The target was a sulfurtransferase from Gammaproteobacteria.

Target sequence: MELIVGGIALETTEEGFLLDLTLWNEAVAVELATLNAIELTEAHWEILFFIREYYQSFKHLPNARVFTKAIKKTFGEDKGNSRYLHKLFPQGPLKFACKIAGLPKPPTCL

Starting minibinder: SNKLLVEMLRRRAFRDLRILIRLVKKSKRAKAYMALYRYKLRRSRNGKSEKEMKRVVRQLVQAVNGIAAAN

All structures and outcomes described here were predicted by computation, not measured.

## Design 1: A32F

Ala32, in the binder's second helix, rested against target Val30 and Leu40 and made a backbone hydrogen bond to Trp45. With phenylalanine in its place, predicted binding was far weaker. The variant could not be placed reliably on the target, probably because the ring was too large for a space that had held a methyl group.

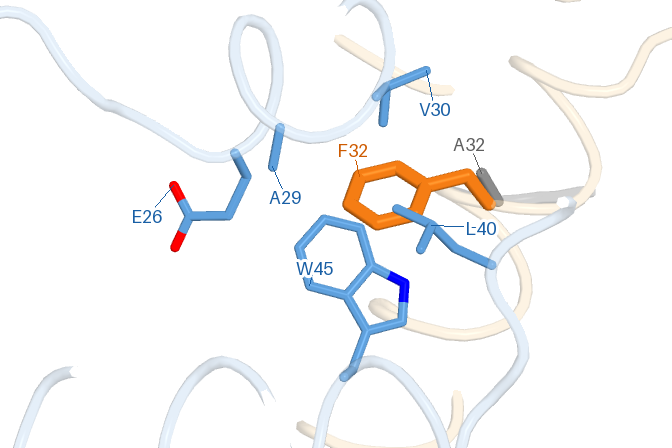
A32F laid onto the earlier pose, with the old side chain in gray, the new one in orange, and target residues including Val30, Leu40 and Trp45 in blue. Throughout, dashed lines are the polar contacts of just the one model drawn; the text counts only contacts that most of the models share.

## Design 2: L23A+Y39F+G66A

Binder Tyr39, in helix 2, lay against target Trp45, Glu46 and Phe49, whereas Leu23 in helix 1 and Gly66 in helix 3 made no consistent contact. Predicted affinity was essentially unchanged, and the starting sequence remained the running best. Phe39 kept the same partners, suggesting that the hydroxyl was dispensable. Binder Lys28 also reached target Glu39, and binder Arg43 paired with Glu53, without net benefit.

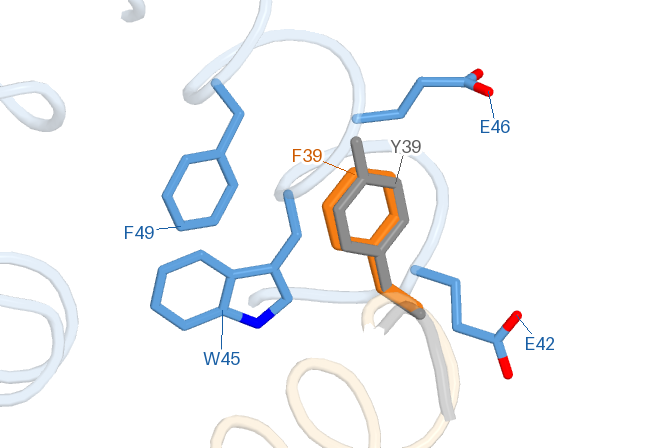
Y39F beside target Glu42, Trp45, Glu46 and Phe49.

## Design 3: L36I+R43H

In binder helix 2, Leu36 sat among target Glu26, Trp45 and Phe49, while Arg43 only grazed target Glu53. The modelled interface deteriorated sharply, leaving no dependable binding arrangement. Isoleucine branches closer to the backbone than leucine and may have fitted the aromatic surface poorly, although its effect could not be separated from that of the histidine.

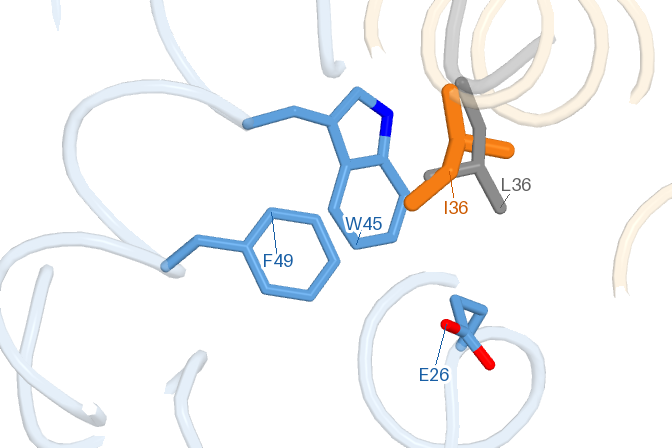
L36I with target Glu26, Trp45 and Phe49.

## Design 4: A32P+Q59W+Q62S

Binder Ala32 contacted target Val30, Leu40 and Trp45. In binder helix 3, Gln59 brushed target Glu26 and Ala27, and Gln62 had no regular partner. Predicted affinity increased, and this design became the running best.

Pro32 retained the Val30 contact and the backbone hydrogen bond to Trp45, while Trp59 spread over target Asn25, Glu26 and Ala27. Binder Arg29 lost its contact with Val30. The compact proline presumably fitted where phenylalanine had not, and the broad indole may have buried more surface, but no single change could be credited.

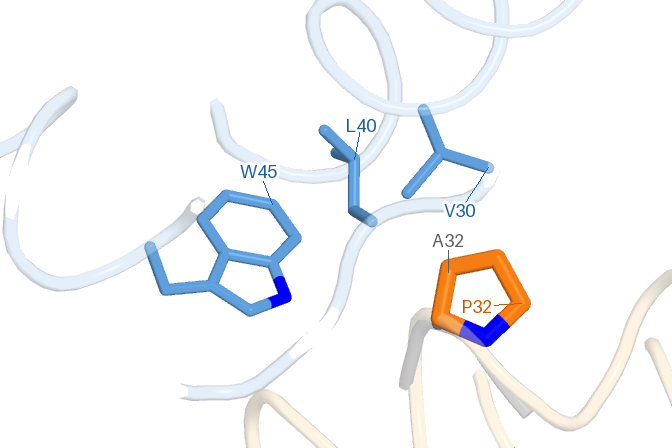
A32P near target Val30, Leu40 and Trp45.

## Design 5: G47A

Gly47 lay in a binder loop and had no lasting contact with the target. Predicted binding was stronger with alanine, and the change was carried forward.

Ala47 had no target partner either, but contacts shifted elsewhere. Binder Arg29 regained target Val30, binder Arg55 formed a salt bridge with Glu53, and binder Lys40 exchanged its salt bridge to Glu26 for contact with Phe49. Binder Trp59 left Glu26 and Ala27. Alanine restricts the backbone more than glycine, so it may have acted indirectly, by adjusting how the helices were presented.

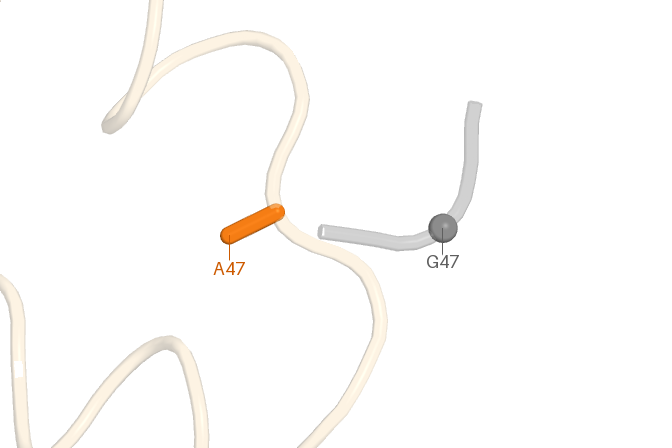
G47A, with the old binder laid onto the new pose and no target residue close enough to draw.

## Design 6: S62Y

In the running best, binder Ser62 now formed a hydrogen bond to target Glu26. Substituting tyrosine gave much lower predicted affinity. Tyr62 only skimmed Glu26, and the backbone hydrogen bond from binder Ala63 to that residue disappeared, as did the links from binder Arg29 and Arg55 to target Val30 and Glu53. In this background, the bulky ring probably unsettled the close approach of helix 3.

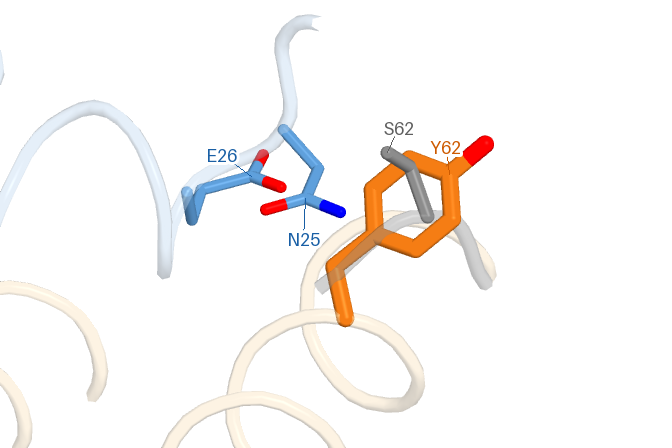
S62Y beside target Asn25 and Glu26.

## Design 7: A69K

Ala69, near the end of binder helix 3, made only glancing contact with target Gly6. Lysine left predicted binding about the same and was not kept. It met Gly6 just as lightly, which suggested that the position was too peripheral for the added charge to matter.

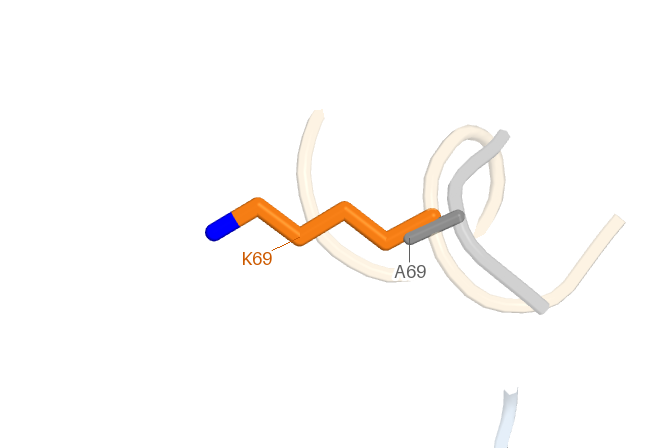
A69K, with no target residue near enough to be shown.

## Design 8: Y39R

The ring of binder Tyr39 lay across target Trp45, Glu46 and Phe49. When arginine replaced it, predicted affinity decreased greatly, and no reliable complex emerged. Although a positive charge might have complemented Glu46, this version of the binder apparently depended on the packing that the ring supplied.

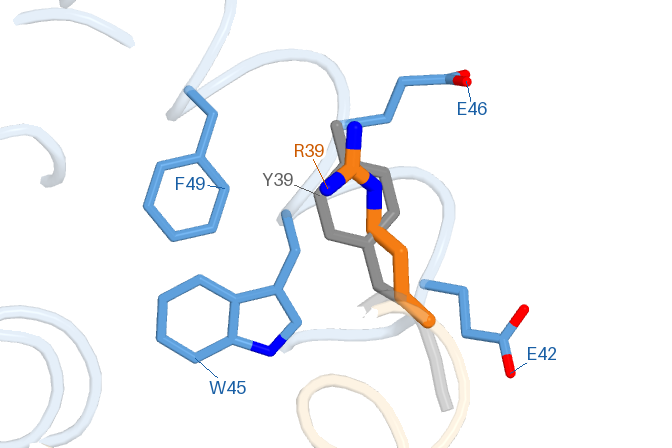
Y39R with target Glu42, Trp45, Glu46 and Phe49.

## Design 9: P32W+R38I+Y39K

Along binder helix 2, Pro32 met target Val30, Leu40 and Trp45, Arg38 leaned on Glu42, and Tyr39 covered Trp45, Glu46 and Phe49. The combination made predicted binding far weaker, and the binder's placement became uncertain. Crowding by Trp32 would agree with the A32F result, but the other changes could also have contributed.

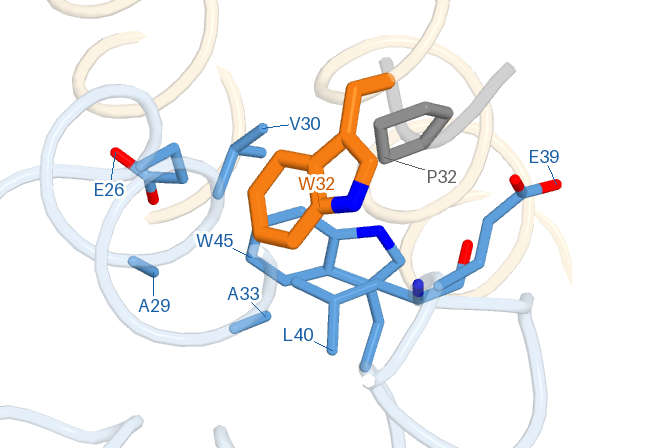
P32W laid onto the earlier pose, among target residues including Val30, Leu40 and Trp45.

## Design 10: R55A+A63P

In binder helix 3, Arg55 formed a salt bridge with target Glu53, and Ala63 lay against Glu26, hydrogen bonding to it through the backbone. The modelled interface deteriorated, so neither change was retained.

Neither new residue held a steady contact, and binder Ser62 also lost Glu26. Binder Trp59 shifted from target Phe49 to Glu26, and binder Val64 reached Asn25. Either change was a plausible cause, since alanine carries no charge and proline lacks a backbone amide hydrogen to donate.

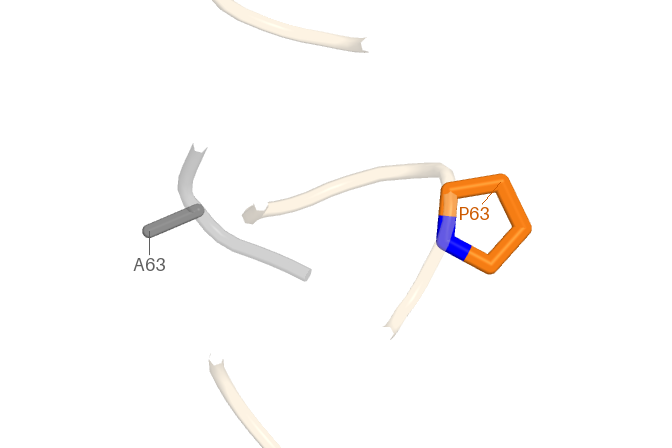
A63P, with the old binder laid onto the new pose and no target residue within drawing range.

## Design 11: Y33I

Binder Tyr33, in helix 2, rested on target Ala27 and Val30. Predicted affinity was much lower with isoleucine. Ile33 reached only Val30, and binder Ala63 lost its hold on target Glu26, although binder Tyr39 gained contact with Glu42. The shorter, branched side chain probably could not span the patch covered by a flat ring.

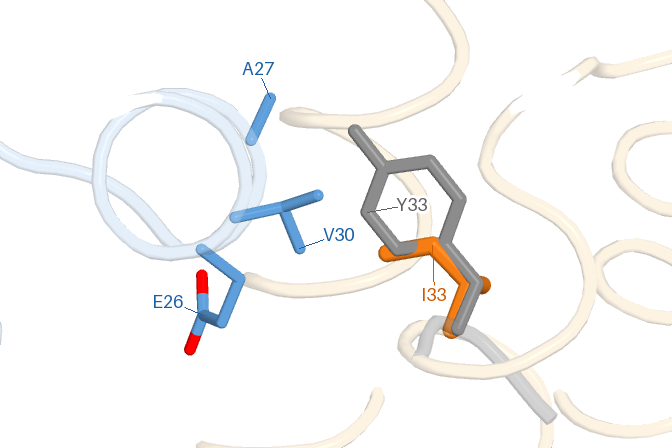
Y33I near target Glu26, Ala27 and Val30.

## Design 12: A70T

Ala70, near the binder's C terminus, lightly brushed target Val5, Gly6 and Ala27. With threonine, the modelled interface deteriorated severely. Thr70 had no consistent partner, and binder Arg29, Arg55 and Ser62 lost interactions with target Val30, Glu53 and Glu26, respectively. The faint local contacts did not explain so large an effect.

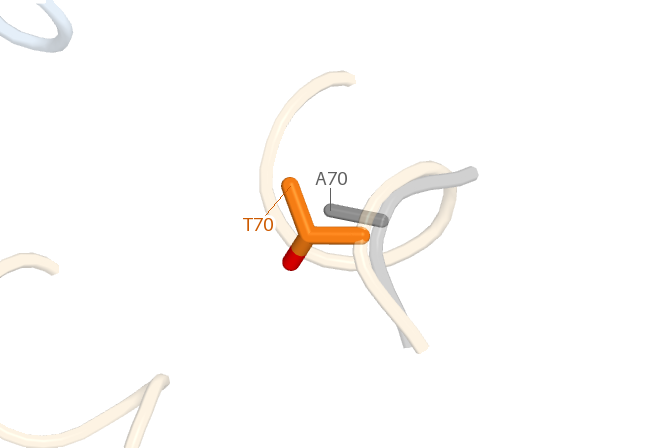
A70T, with the old binder laid onto the new pose and no target residue close enough to appear.

## Design 13: A35N+G66H

Binder Ala35, in helix 2, fitted against target Thr41 and Glu42, while binder Gly66 scarcely reached Asn25 and Ala27. Predicted binding became far weaker.

Asn35 touched Thr41 and hydrogen bonded to the backbone of target Leu40, and His66 settled against Asn25. However, binder Ser62 and Ala63 lost their hydrogen bonds to target Glu26, and binder Trp59 left Phe49. One or both larger side chains may have made local contacts at the cost of displacing helix 3.

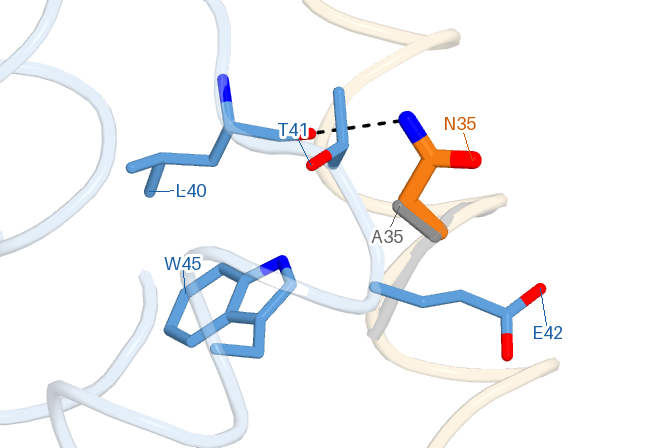
A35N with target Leu40, Thr41, Glu42 and Trp45.

## Design 14: Y39F+K40L

In the running best, still design 5, binder Tyr39 contacted target Trp45, Glu46 and Phe49, and its neighbor Lys40 also touched Phe49. Predicted affinity increased greatly, and both changes were carried forward.

Phe39 kept the tyrosine's partners and added target Glu42, while binder Leu40 had no steady contact. Binder Arg58 gained a salt bridge to target Glu53, and binder Trp59 a hydrogen bond to the same residue. Y39F had brought no gain in design 2, among different changes, so the benefit may have depended on leucine stabilizing the binder's helices, or on changes adopted since then.

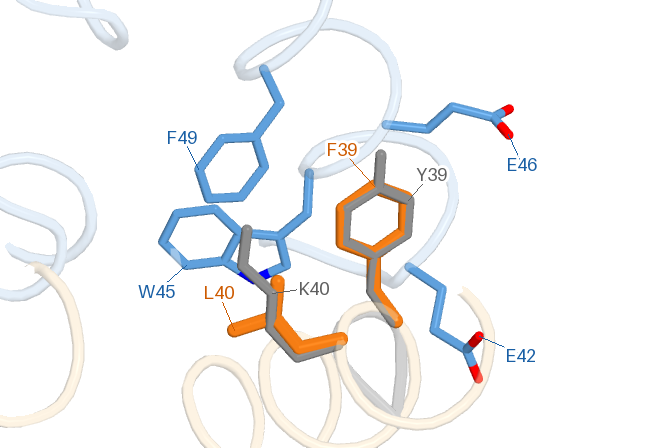
Y39F+K40L beside target Glu42, Trp45, Glu46 and Phe49.

## Design 15: K31I

Binder Lys31, early in helix 2, lay against Glu39 in a target loop. Isoleucine made no appreciable difference to predicted affinity, and the running best stood. Ile31 kept the contact, suggesting that it relied on the hydrocarbon part of the side chain more than on charge.

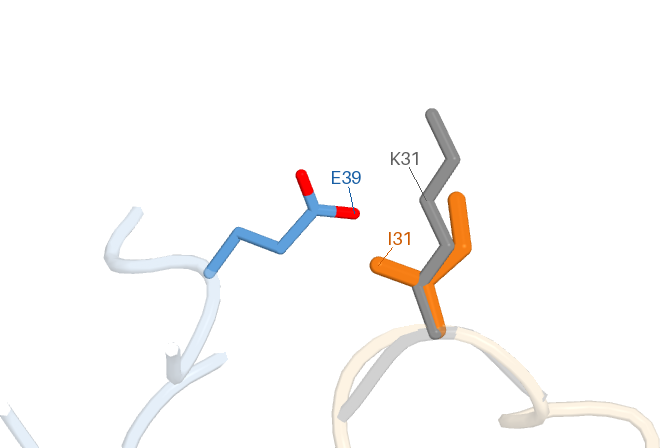
K31I next to target Glu39.

## Design 16: F39K+S62Y

Binder Phe39 contacted target Glu42, Trp45, Glu46 and Phe49, and binder Ser62 hydrogen bonded to Glu26. Predicted binding stayed roughly level, and the pair was not adopted.

Lys39 lay against Trp45 and formed a salt bridge with Glu46, while Tyr62 found target Trp24. Binder Leu40 now covered Phe49, and binder Arg43 replaced Arg55 and Arg58 in pairing with target Glu53. Similar changes had been very costly in designs 6 and 8. Here the leucine may have supplied some of the packing lost with the ring, although no design tested that alone.

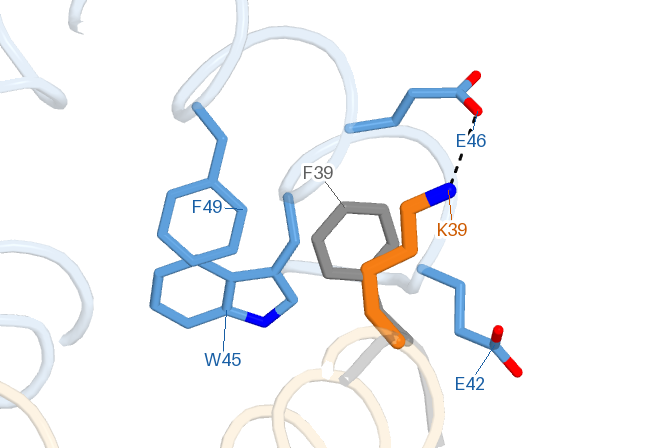
F39K with target Glu42, Trp45, Glu46 and Phe49.

## Design 17: W59Q

Binder Trp59 lay against target Phe49 and Glu53 and hydrogen bonded to the latter. Restoring glutamine gave similar predicted affinity, so tryptophan stayed. Gln59 preserved both the Phe49 contact and the hydrogen bond, implying that the indole was not essential at this stage. Binder Leu40 again reached Phe49, and binder Arg43 took over from Arg58 at Glu53.

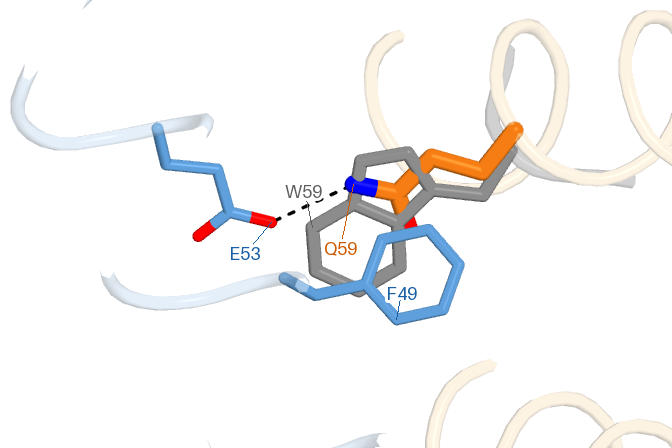
W59Q beside target Phe49 and Glu53.

## Design 18: Y33F

Binder Tyr33 covered target Ala27 and Val30. Removing its hydroxyl left predicted binding much as before, and the change was not kept. Phe33 held both contacts and also touched target Glu26. Together with Y33I, this pointed to the aromatic ring as the useful feature.

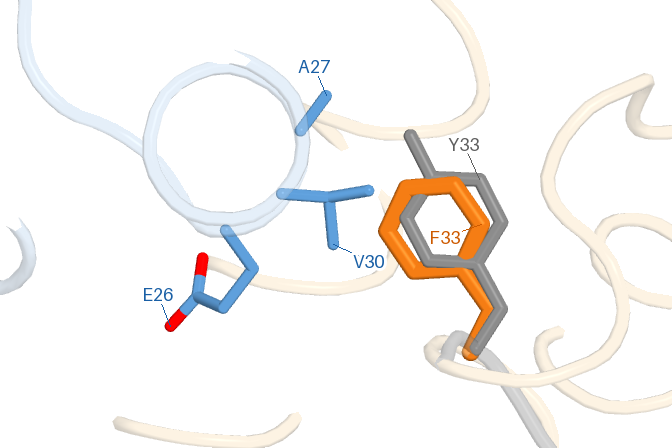
Y33F near target Glu26, Ala27 and Val30.

## The final design

The best overall was design 14, which carried A32P+Y39F+K40L+G47A+Q59W+Q62S. Its interface was modelled with confidence, and its predicted binding was far stronger than that of the starting minibinder.

Final sequence: SNKLLVEMLRRRAFRDLRILIRLVKKSKRAKPYMALYRFLLRRSRNAKSEKEMKRVVRWLVSAVNGIAAAN

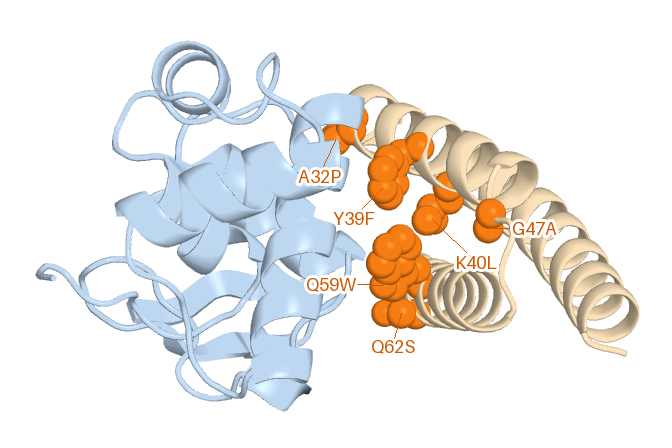
The whole final complex, with the target in pale blue, the binder in pale orange, and side chains that differ from the start as orange spheres.

## What this target wants from a binder

The predictions favored a closely fitting, largely nonpolar face on binder helix 2. It had a compact residue at position 32 by target Val30 and Trp45, an aromatic ring at 33 over Ala27 and Val30, and alanine at 35 against Thr41 and Glu42. Binder Leu36 and a ring at 39 covered target Trp45 and Phe49, with the best predicted result when Phe39 was paired with leucine at binder position 40.

Around this core, the favored design met the target's glutamates with positive or hydrogen-bonding groups. Binder Arg29 paired with target Glu31, and binder Arg42 with Glu42. Binder Arg55, Arg58 and a hydrogen-bond donor at 59 surrounded target Glu53, while binder Ser62 and the Ala63 backbone engaged Glu26. Away from the interface, alanine was preferred to glycine at binder position 47.

The predictions disfavored a bulky ring at binder position 32, isoleucine at 33 and threonine at 70. L36I+R43H, R55A+A63P and A35N+G66H were also unfavorable, though tested only as pairs. A positive residue at 39 and tyrosine at 62 were risky, being tolerated only when introduced together in a binder that already carried K40L.